Recognition of an archaeal NYN domain by a nanobody

A single glutamate gives this binding site its character. It sits on a strand among mostly greasy neighbors, with lysines not far away, so a binder must offer oily surface to most of the site and still treat one acidic side chain with care. The target is an NYN domain-containing protein from Archaea, and the binder is a nanobody of 116 residues. Nothing here was measured at the bench: structures and binding outcomes alike are computed predictions.

Target sequence: MRDSVGLIVNGPNVLLKKYNFNLESILNAVKNWGRIVIGKVILNHNAPQKLIETVINHGLEPVIVNGRVDVAFTVEAMKLIYNSKISVLALAVRDAHFLPVLIEAKKAGKEVVIVGPRVLSEVLQNAADKVIILSP

Starting nanobody sequence: QVQLQESGGGLVQPGGSLRLSCAASGDTISEYIRGWYRQSPGKQRELVATISSYGNAYHVYSVKGRFTISRENAKNAWYLQMNSLKPEDTGVYYCHAGRVGRKASWGQGTQVTVSS

Computed backbone of the complex, before any changes:
């Protein structure tokens, strides 16, 4: 049995309508890697309330920020990286500038799974232990 | 399976306060996202507030600044402090507990009525 999965989703990065995939697709893809025990979705201040409710209805924490989403994502990811009950870190992101998060996770002994759209950064793909591309 | 029971509802004048409590049994609730929903007559059940397993709270705009969700993991319970109550806050309040990968659990509801 695979151990506990910590999932963190960069909402603005991957939950855009133009990529045509939703939170349920991300969850279904990640559950093959273990039991998701903690899930966080980073959202900006202007996120629709229905999206926030969808996050909550899936048992995930909405982290709503007024400031820089990438800073908030990194802070929350570090909390999961150093959570000893998590053996797998699942990141739903797209952009290469999150590479330091992946490196830190691997240094902390976590298996890193990346879930992203077809345009997912090749740099992130090369650094992850597993890559899951979700297509519409 | 987690079973939930609300308490603390009642009749209160506008501007008044109430504190709702939710007690959970059947499982330890500390890893659950916990929340409060409400349902006014003729409307769909709507989110009021939620608190994460880490203790981070979210309140919907209409209650922000007036309502405060909190928790006591040692007592397997969470709360909604409702201040500055308005007639539009009237409804049945349900506690809610969710965990990724499991069906959500709901309480039976407690009536809150705000009228003069």
């Amino acid at each position: 049995m695979r151990d506990s999965v910590g999932l963190i989703v960069n909402g603005p990065n991957v939950l855009l309508k133009k990529y045509n995939f939703n939170l349920e697709s991300i969850l279904n893809a990640v559950k093959n890697w273990g039991r998701i025990v903690i899930g966080k979705v980073i959202l900006n201040h202007n996120a629709p309330q229905k999206l926030i409710e969808t996050v909550i209805n899936h048992g995930l924490e909405p982290v709503i920020v007024n400031g820089r989403v990438d800073v908030a994502f990194t802070v929350e990811a570090m909390k999961l990286i150093y959570n000893s009950k998590i053996s797998v870190l699942a990141l739903a992101v797209r952009d290469a500038h999150f590479l330091p998060v992946l490196i830190e996770a691997k240094k902390a002994g976590k298996e890193v799974v990346i879930v992203g759209p077809r345009v997912l950064s090749e740099v992130l793909q090369n650094a992850a232990d597993k890559v899951i591309i979700l297509s519409p | 399976q987690v079973q939930l029971q609300e308490s603390g509802g009642g009749l209160v004048q506008p501007g008044g306060s109430l504190r709702l409590s939710c007690a959970a049994s059947g499982d330890t609730i500390s890893e659950y996202i916990r929340g409060w929903y409400r349902q006014s007559p003729g409307k769909q059940r709507e989110l009021v507030a939620t608190i994460s397993s880490y203790g981070n709270a979210y309140h919907v705009y209409s209650v922000k600044g007036r309502f405060t969700i909190s928790r006591e993991n040692a007592k397997n319970a969470w709360y909604l402090q409702m201040n500055s109550l308005k007639p539009e806050d009237t409804g049945v309040y349900y506690c809610h507990a969710g965990r990724v990968g499991r069906k959500a659990s709901w309480g039976q509801g407690t009536q809150v009525t705000v009228s003069s």

Residues are numbered sequentially along each chain, not by an antibody scheme. The glutamate is the target's E61. In the starting model, three nanobody residues met it: I33 in CDR1 and S52 in CDR2 lay against it, and N56 in CDR2 hydrogen-bonded to it. I33 also touched the target's L60. Elsewhere in CDR2, T50 rested on I56, Y54 covered I38 and K40, and Y58 sat between I52 and I64. The framework residue L47 met E53 and I56. In CDR3, V100 filled a spot lined by I36, V37 and L60, while R99 lay near R35, a residue of the same charge. Each mutant below was compared with the parent, the best design so far, and its mutations were kept only if it was predicted to bind better.

The first mutant carried I33->L, T50->M, N56->H and V100->S. It was predicted to bind the target far less tightly than the parent, which stayed unchanged. The altered residues had held L60, E61, I56, I36 and V37, but the model gave none of the new side chains a dependable position. V100->S probably hurt by placing a small polar group on a greasy patch, though four mutations made together cannot be separated.

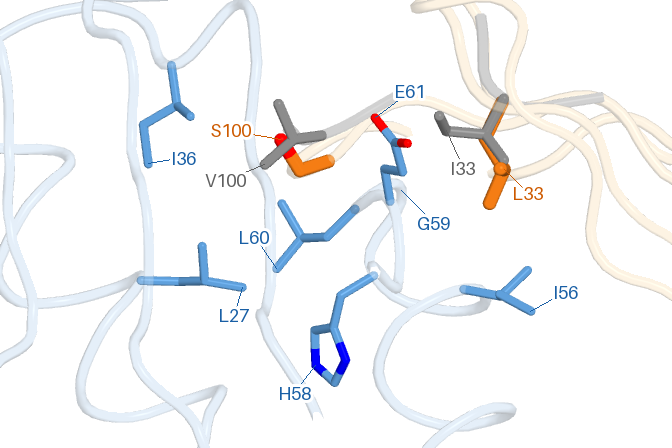
I33->L and V100->S near the target's I56, L60, E61 and I36, laid onto the earlier pose, with old side chains gray, new ones orange and target residues blue. These views use one predicted model apiece and draw its polar contacts as dashes; the description keeps to bonds found in a majority of the models.

The mutation R99->L was then made alone. Binding was expected to be on par with the parent's, and the mutation was not kept. R99 had sat near the like-charged R35; L99 made only loose contact with H58 and G59. Around it, I33 shifted from E61 toward I56, Y37 and the backbone of L47 gained contact with E53, and Y54 lost K40. Removing the charge clash was probably worth little by itself.

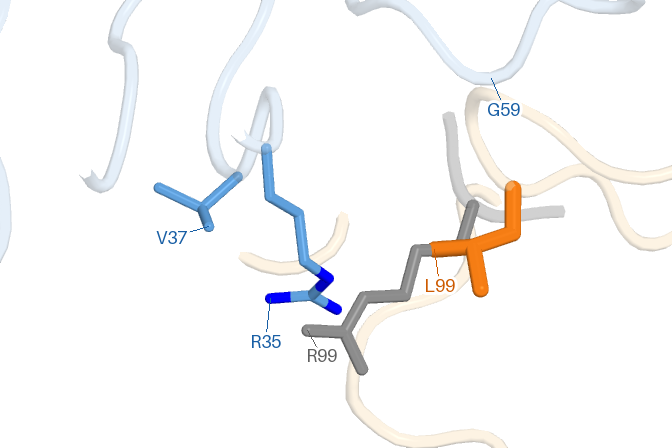
R99->L, shown with the target's R35, V37 and G59.

Next came T50->R, Y58->I, G98->F and R99->S in one mutant. Computed to come out far behind the parent, it was set aside. T50 had touched I56, Y58 had lain on I52 and I64, and G98 had only grazed G59. No replacement could be placed with confidence. T50->R likely put a charge against a greasy isoleucine, but the share of each mutation is unknown.

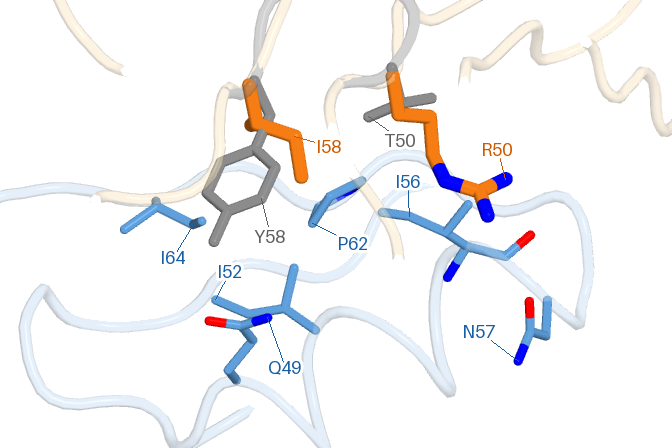
T50->R and Y58->I beside the target's I52, I56 and I64, laid onto the earlier pose.

A mutant with I33->R, R34->L, Y54->G and G98->Q followed. With these in place, predicted binding fell steeply, and the parent stood. I33 had covered L60 and E61, and Y54 had covered I38 and K40, whereas R34 had no lasting contact to lose. The new side chains had no trustworthy placement. Y54->G removed an entire aromatic side chain, a plausible part of the loss.

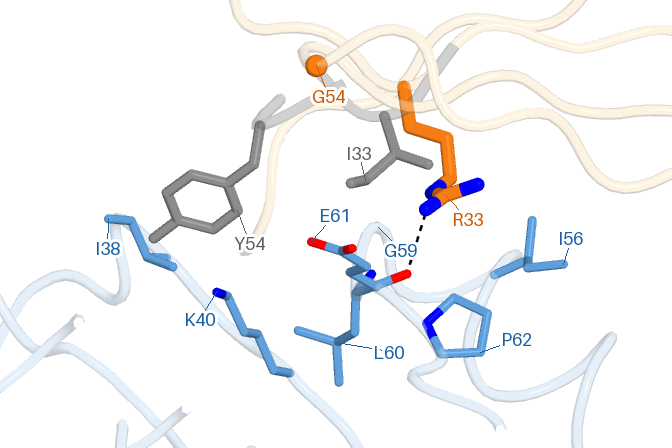
I33->R and Y54->G, with the target's I38, K40, L60 and E61 among the residues drawn.

The mutations I33->A, S52->T, Y54->H and R99->S were combined next. Given them, the mutant was expected to fall far short of the parent, and none was carried forward. The old contacts with L60, E61, I38 and K40 could not be traced to the new residues, whose positions were uncertain. I33->A probably left too little side chain to cover L60, although the other three changes may have mattered as much.

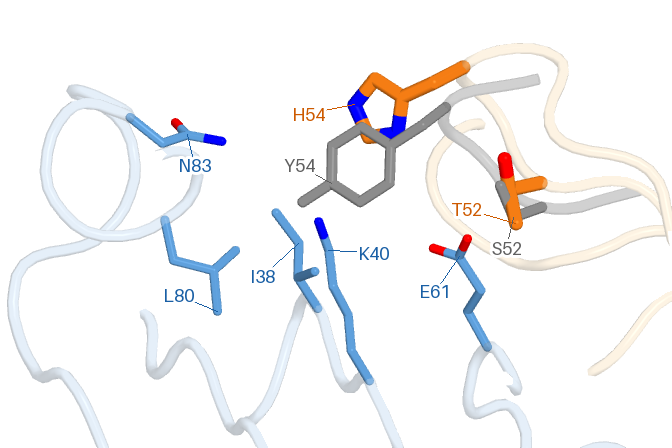
Y54->H and S52->T near the target's I38, K40 and E61, laid onto the earlier pose.

The pair I33->V and S52->D was predicted to bind the target far less tightly than the parent, so the parent was retained. Both original residues had rested on E61, and I33 had reached L60 too. The model was unsure where V33 and D52 would sit. An aspartate beside the glutamate would bring two negative charges together, a likely source of trouble, but this pair alone cannot show which mutation was responsible.

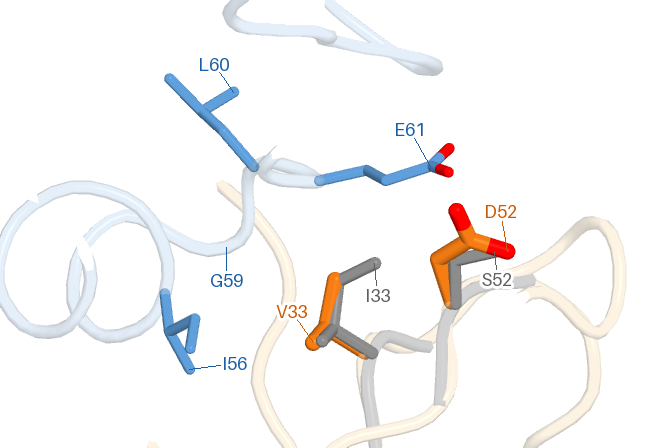
I33->V and S52->D around the target's I56, L60 and E61, laid onto the earlier pose.

I33->V appeared again, now with Y58->F, V100->I and A104->G. Binding was expected to be much weaker than the parent's, and all four were dropped. Three of the positions had supplied greasy contact, to L60, I52, I64, I36 and V37; A104 had touched nothing steadily. These were mild, mostly greasy-for-greasy swaps, and with no reliable placement for the new residues, the contacts do not explain so large a predicted loss.

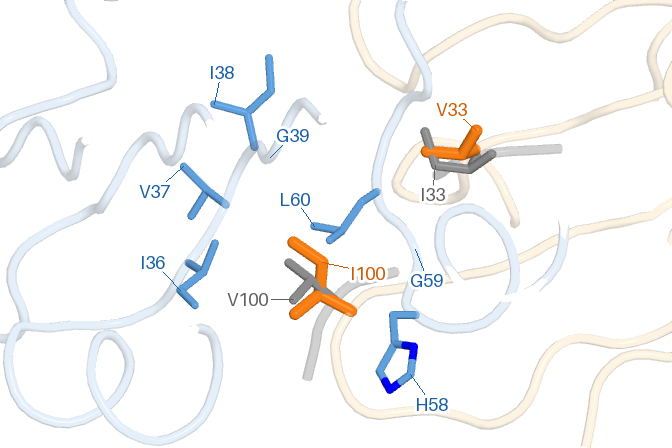
V100->I and I33->V, with the target's I36, V37, G59 and L60 among the residues drawn.

The next mutant joined I33->L, Y54->N, Y58->W and R99->K. It was computed to come out level with the parent, and was not adopted. L33 touched I56 in place of L60 and E61. N54 kept only a loose hold near K40 and E61, and K99 merely brushed G59. W58, by contrast, still covered I52 and I64 and added Q49 and I56. The broader aromatic surface may have made up for what the smaller N54 gave away.

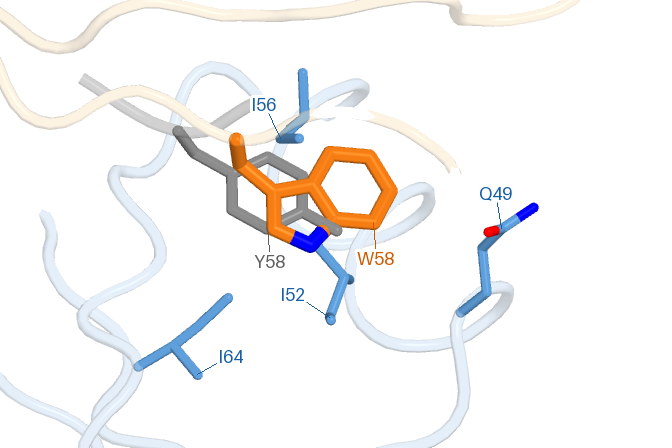
Y58->W against the target's Q49, I52, I56 and I64.

I33->W and G98->R were tried together. With both in place, predicted binding dropped severely, and the parent was kept. I33 had fitted against L60 and E61, and G98 had passed close to G59 without a firm contact. Neither new residue was modelled with confidence. Both are far larger than what they replaced, so crowding is a fair inference, but the two were never separated.

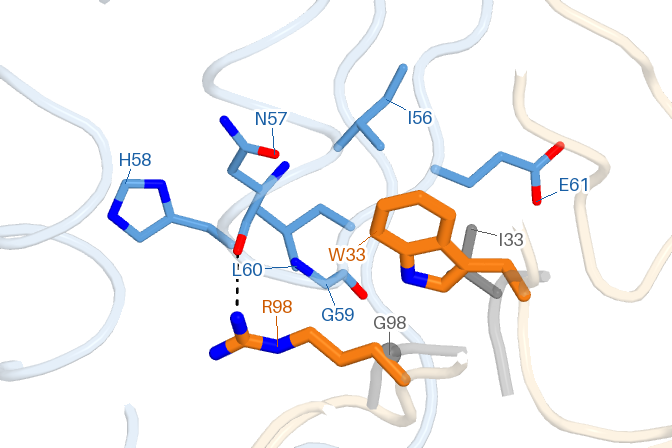
I33->W and G98->R near the target's I56, H58, G59 and L60.

V100->M, made alone, was expected to fall short of the parent in binding the target, by a clear though not extreme margin. The mutation was discarded. V100 had touched I36, V37 and L60; M100 is also greasy, but its position was not settled. Its longer, more flexible side chain probably suited the spot less well than compact valine.

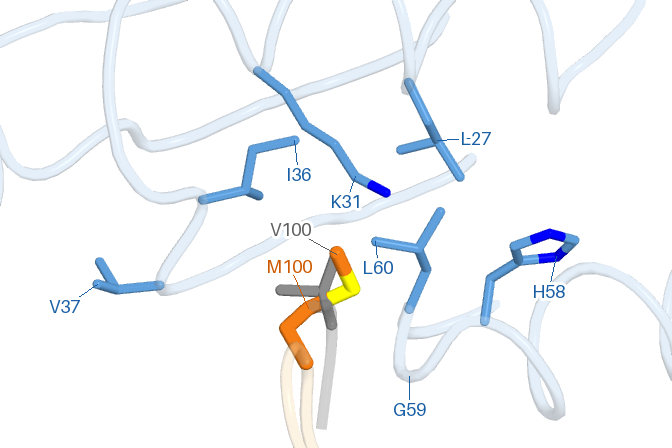
V100->M, with the target's I36, V37, G59 and L60 among the residues drawn.

A further mutant held N56->D, Y58->K, G98->N and R99->N. It was predicted to bind the target far less tightly than the parent, which remained in place. The hydrogen bond from N56 to E61 and the contacts of Y58 with I52 and I64 had no dependable successors. Y58->K probably suffered from setting a charged end among isoleucines, but four mutations at once leave the blame shared.

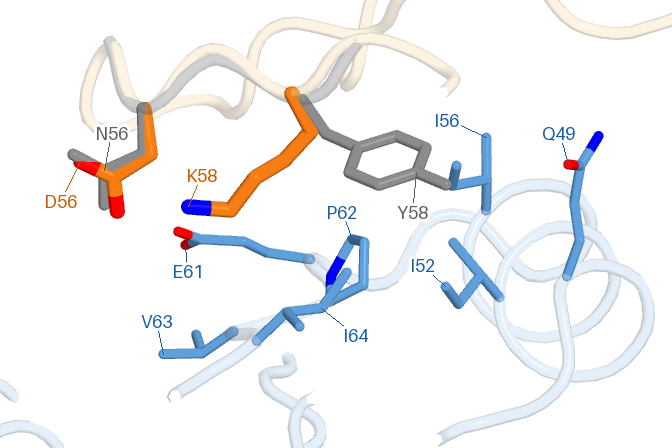
Y58->K and N56->D beside the target's I52, I64 and E61, laid onto the earlier pose.

With I33->T and Y54->R, binding was expected to be weaker than the parent's, a plain loss but not among the largest. Neither was kept. I33 had covered L60 and E61, and Y54 had covered I38 and K40; the new side chains were not placed reliably. An arginine close to the target's K40 would set like charges together, one likely reason, with the effect of T33 unresolved.

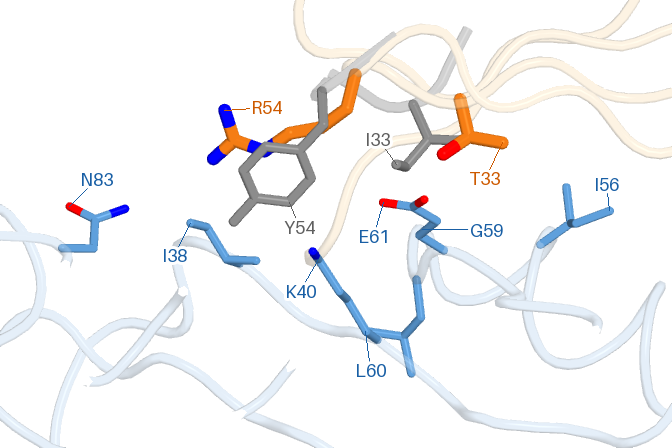
Y54->R and I33->T, with the target's I38, K40, L60 and E61 among the residues drawn.

S52->R and V100->Y were combined next. The mutant was computed to come out far behind the parent, and the parent stayed. S52 had rested on E61 and V100 on I36, V37 and L60, but the model could not fix either replacement. Tyrosine is much larger than valine and was probably too big for that spot. The role of R52, whose charge is opposite to that of E61, could not be isolated.

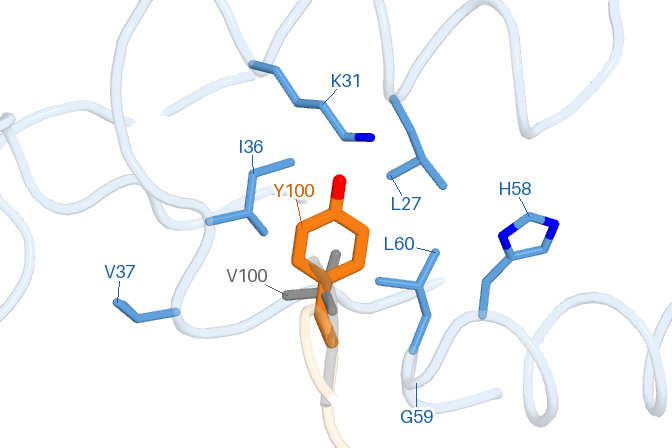
V100->Y, with the target's I36, V37, H58 and L60 among the residues drawn.

S52->D was then made alone. With it in place, predicted binding fell sharply, and serine was kept. S52 had lain against E61, and D52 found no position the model could trust. Here no second mutation clouded the picture: the likely reason is repulsion between the new aspartate and the target's glutamate.

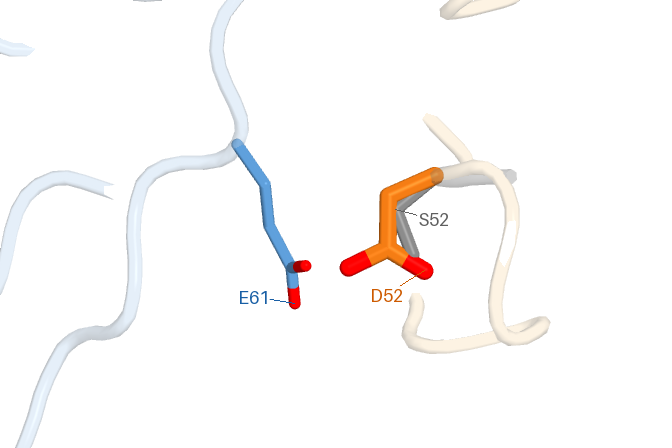
S52->D beside the target's E61, laid onto the earlier pose.

The next mutant brought together E31->W, I33->L, R99->L and V100->P. Given these, it was expected to surpass the parent by a wide margin, and all four were carried forward. E31 had made no steady contact; W31 lay on V37, I38 and K85. L33 touched I56 and G59, L99 stayed loosely near several residues from R35 to G59, and P100 kept I36, V37 and L60 while adding I38. Y54 also reached L80, Y58 reached I56, and G101 formed a backbone-to-backbone hydrogen bond with H58. The added greasy and aromatic surface probably helped, but no single mutation can claim the gain.

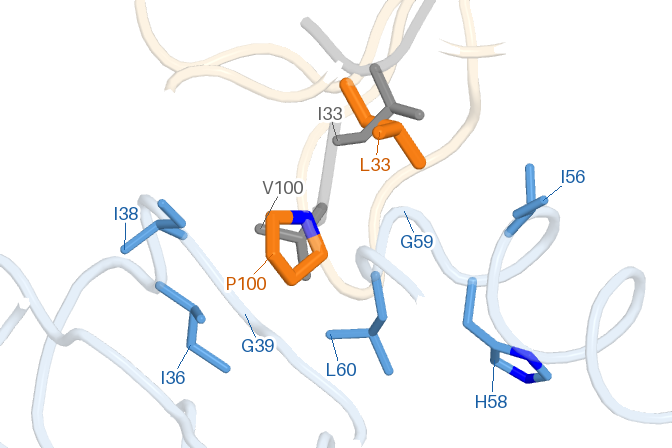
V100->P and I33->L, with the target's I36, I38, I56 and L60 among the residues drawn.

On this new parent, W31->R and P100->V were made together. The mutant was predicted to bind the target far less tightly than the parent, so W31 and P100 remained. R31 lost every steady contact that W31 had made. V100 held I36 and L60 and met G59, but lost V37 and I38. L33, Y54 and Y58 each gave up a contact as well. Loss of the broad tryptophan surface is a likely cause, though the part played by valine is not known.

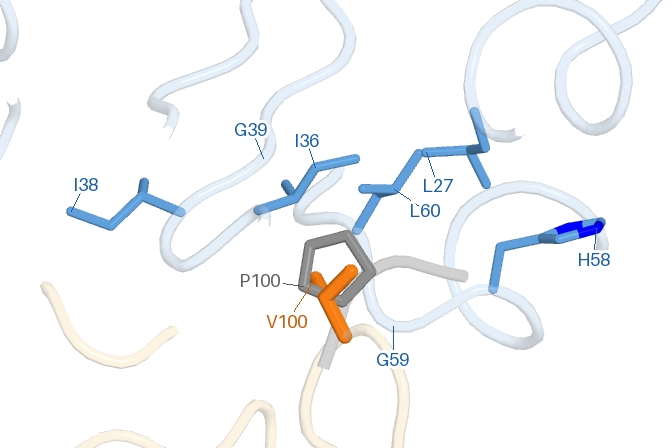
P100->V, with the target's I36, I38, G59 and L60 among the residues drawn.

S53->D and Y54->D came next as a pair. Binding was expected to be stronger than the parent's, a plain gain, and both were kept. S53 had only skimmed I38, and D53 had no steady contact. Y54 had touched I38, K40 and L80 and hydrogen-bonded to N83; D54 replaced all this with a salt bridge to K40, despite lying near the like-charged E61 and E76. The backbone of Y61 also gained a hydrogen bond to Q49. Attraction to the lysine probably outweighed the lost aromatic contact, though the two mutations were not tested apart.

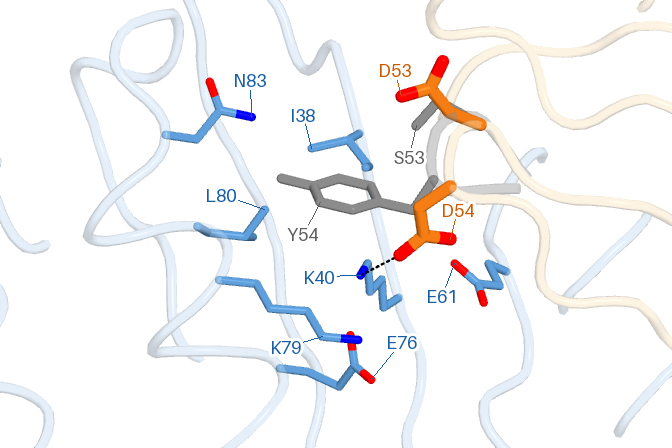
Y54->D and S53->D, with the target's K40, E61, E76 and K79 among the residues drawn.

A104->G was made alone on that parent. It was computed to come out ahead, again by a plain margin, and was kept. Neither alanine nor glycine at this CDR3 position had a steady target contact. The one gain appeared elsewhere, where the N56 side chain hydrogen-bonded to the backbone of P62. The contacts do not really explain the improvement.

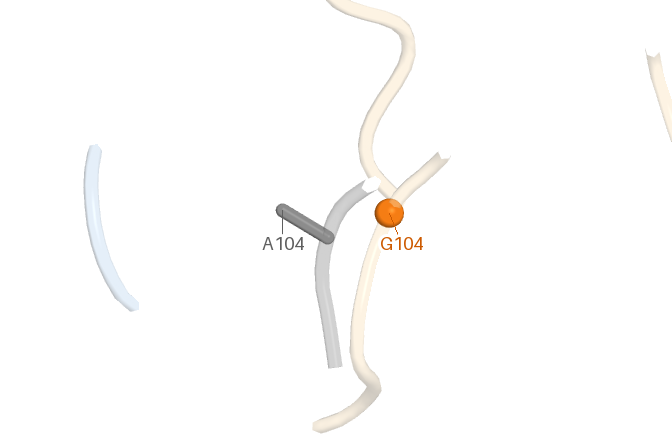
A104->G in CDR3, where no target residue is close enough to be drawn.

This last mutant was the best of all, predicted to bind far better than the starting nanobody. It carries E31->W, I33->L, S53->D, Y54->D, R99->L, V100->P and A104->G.

Final nanobody sequence: QVQLQESGGGLVQPGGSLRLSCAASGDTISWYLRGWYRQSPGKQRELVATISDDGNAYHVYSVKGRFTISRENAKNAWYLQMNSLKPEDTGVYYCHAGLPGRKGSWGQGTQVTVSS

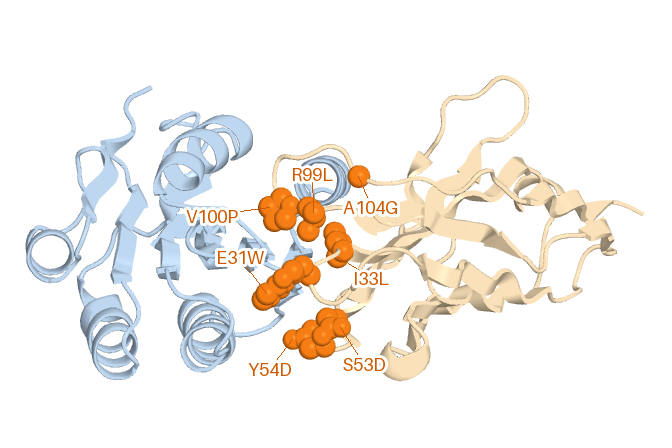
The whole final complex, with the target pale blue, the binder pale orange, and the side chains that differ from the start shown as orange spheres.

What the predictions favor for this target is a mainly greasy interface with a few well-placed polar groups. In the final model, W31 lies on V37, I38, K85 and I86, and P100 on I36, V37, I38 and L60. Position 31 seems to want a broad aromatic side chain, and position 100 a compact greasy one. Methionine alone was worse at 100, and serine, isoleucine and tyrosine appeared only in losing combinations. Position 33 suits leucine, here touching I56 and E61, but leucine also appeared in a poor mutant, so it is no guarantee. Smaller, polar, charged or very bulky residues there all came in mutants that lost.

Around E61, the clearest lesson is to keep S52 and avoid aspartate there, since that mutation failed by itself. N56 is worth keeping for its hydrogen bonds to E61 and to the backbone of P62; its replacements failed only in company. At position 54, a negative charge can serve the nearby lysines, pairing with K79 in the final model, while arginine did poorly in a pair. Position 58 wants an aromatic side chain over I52, I56 and I64. Tyrosine is the safe choice; tryptophan held level in a mixed mutant, and phenylalanine's one trial was too crowded to judge.

T50 and L47 add small greasy contacts on I56, and no change at T50 was seen to help. Arginine at 99 can be given up for leucine at no predicted cost, and larger residues at G98 appeared only in losing mutants. Glycine at 104 is favored on this final background, for reasons the contacts leave open.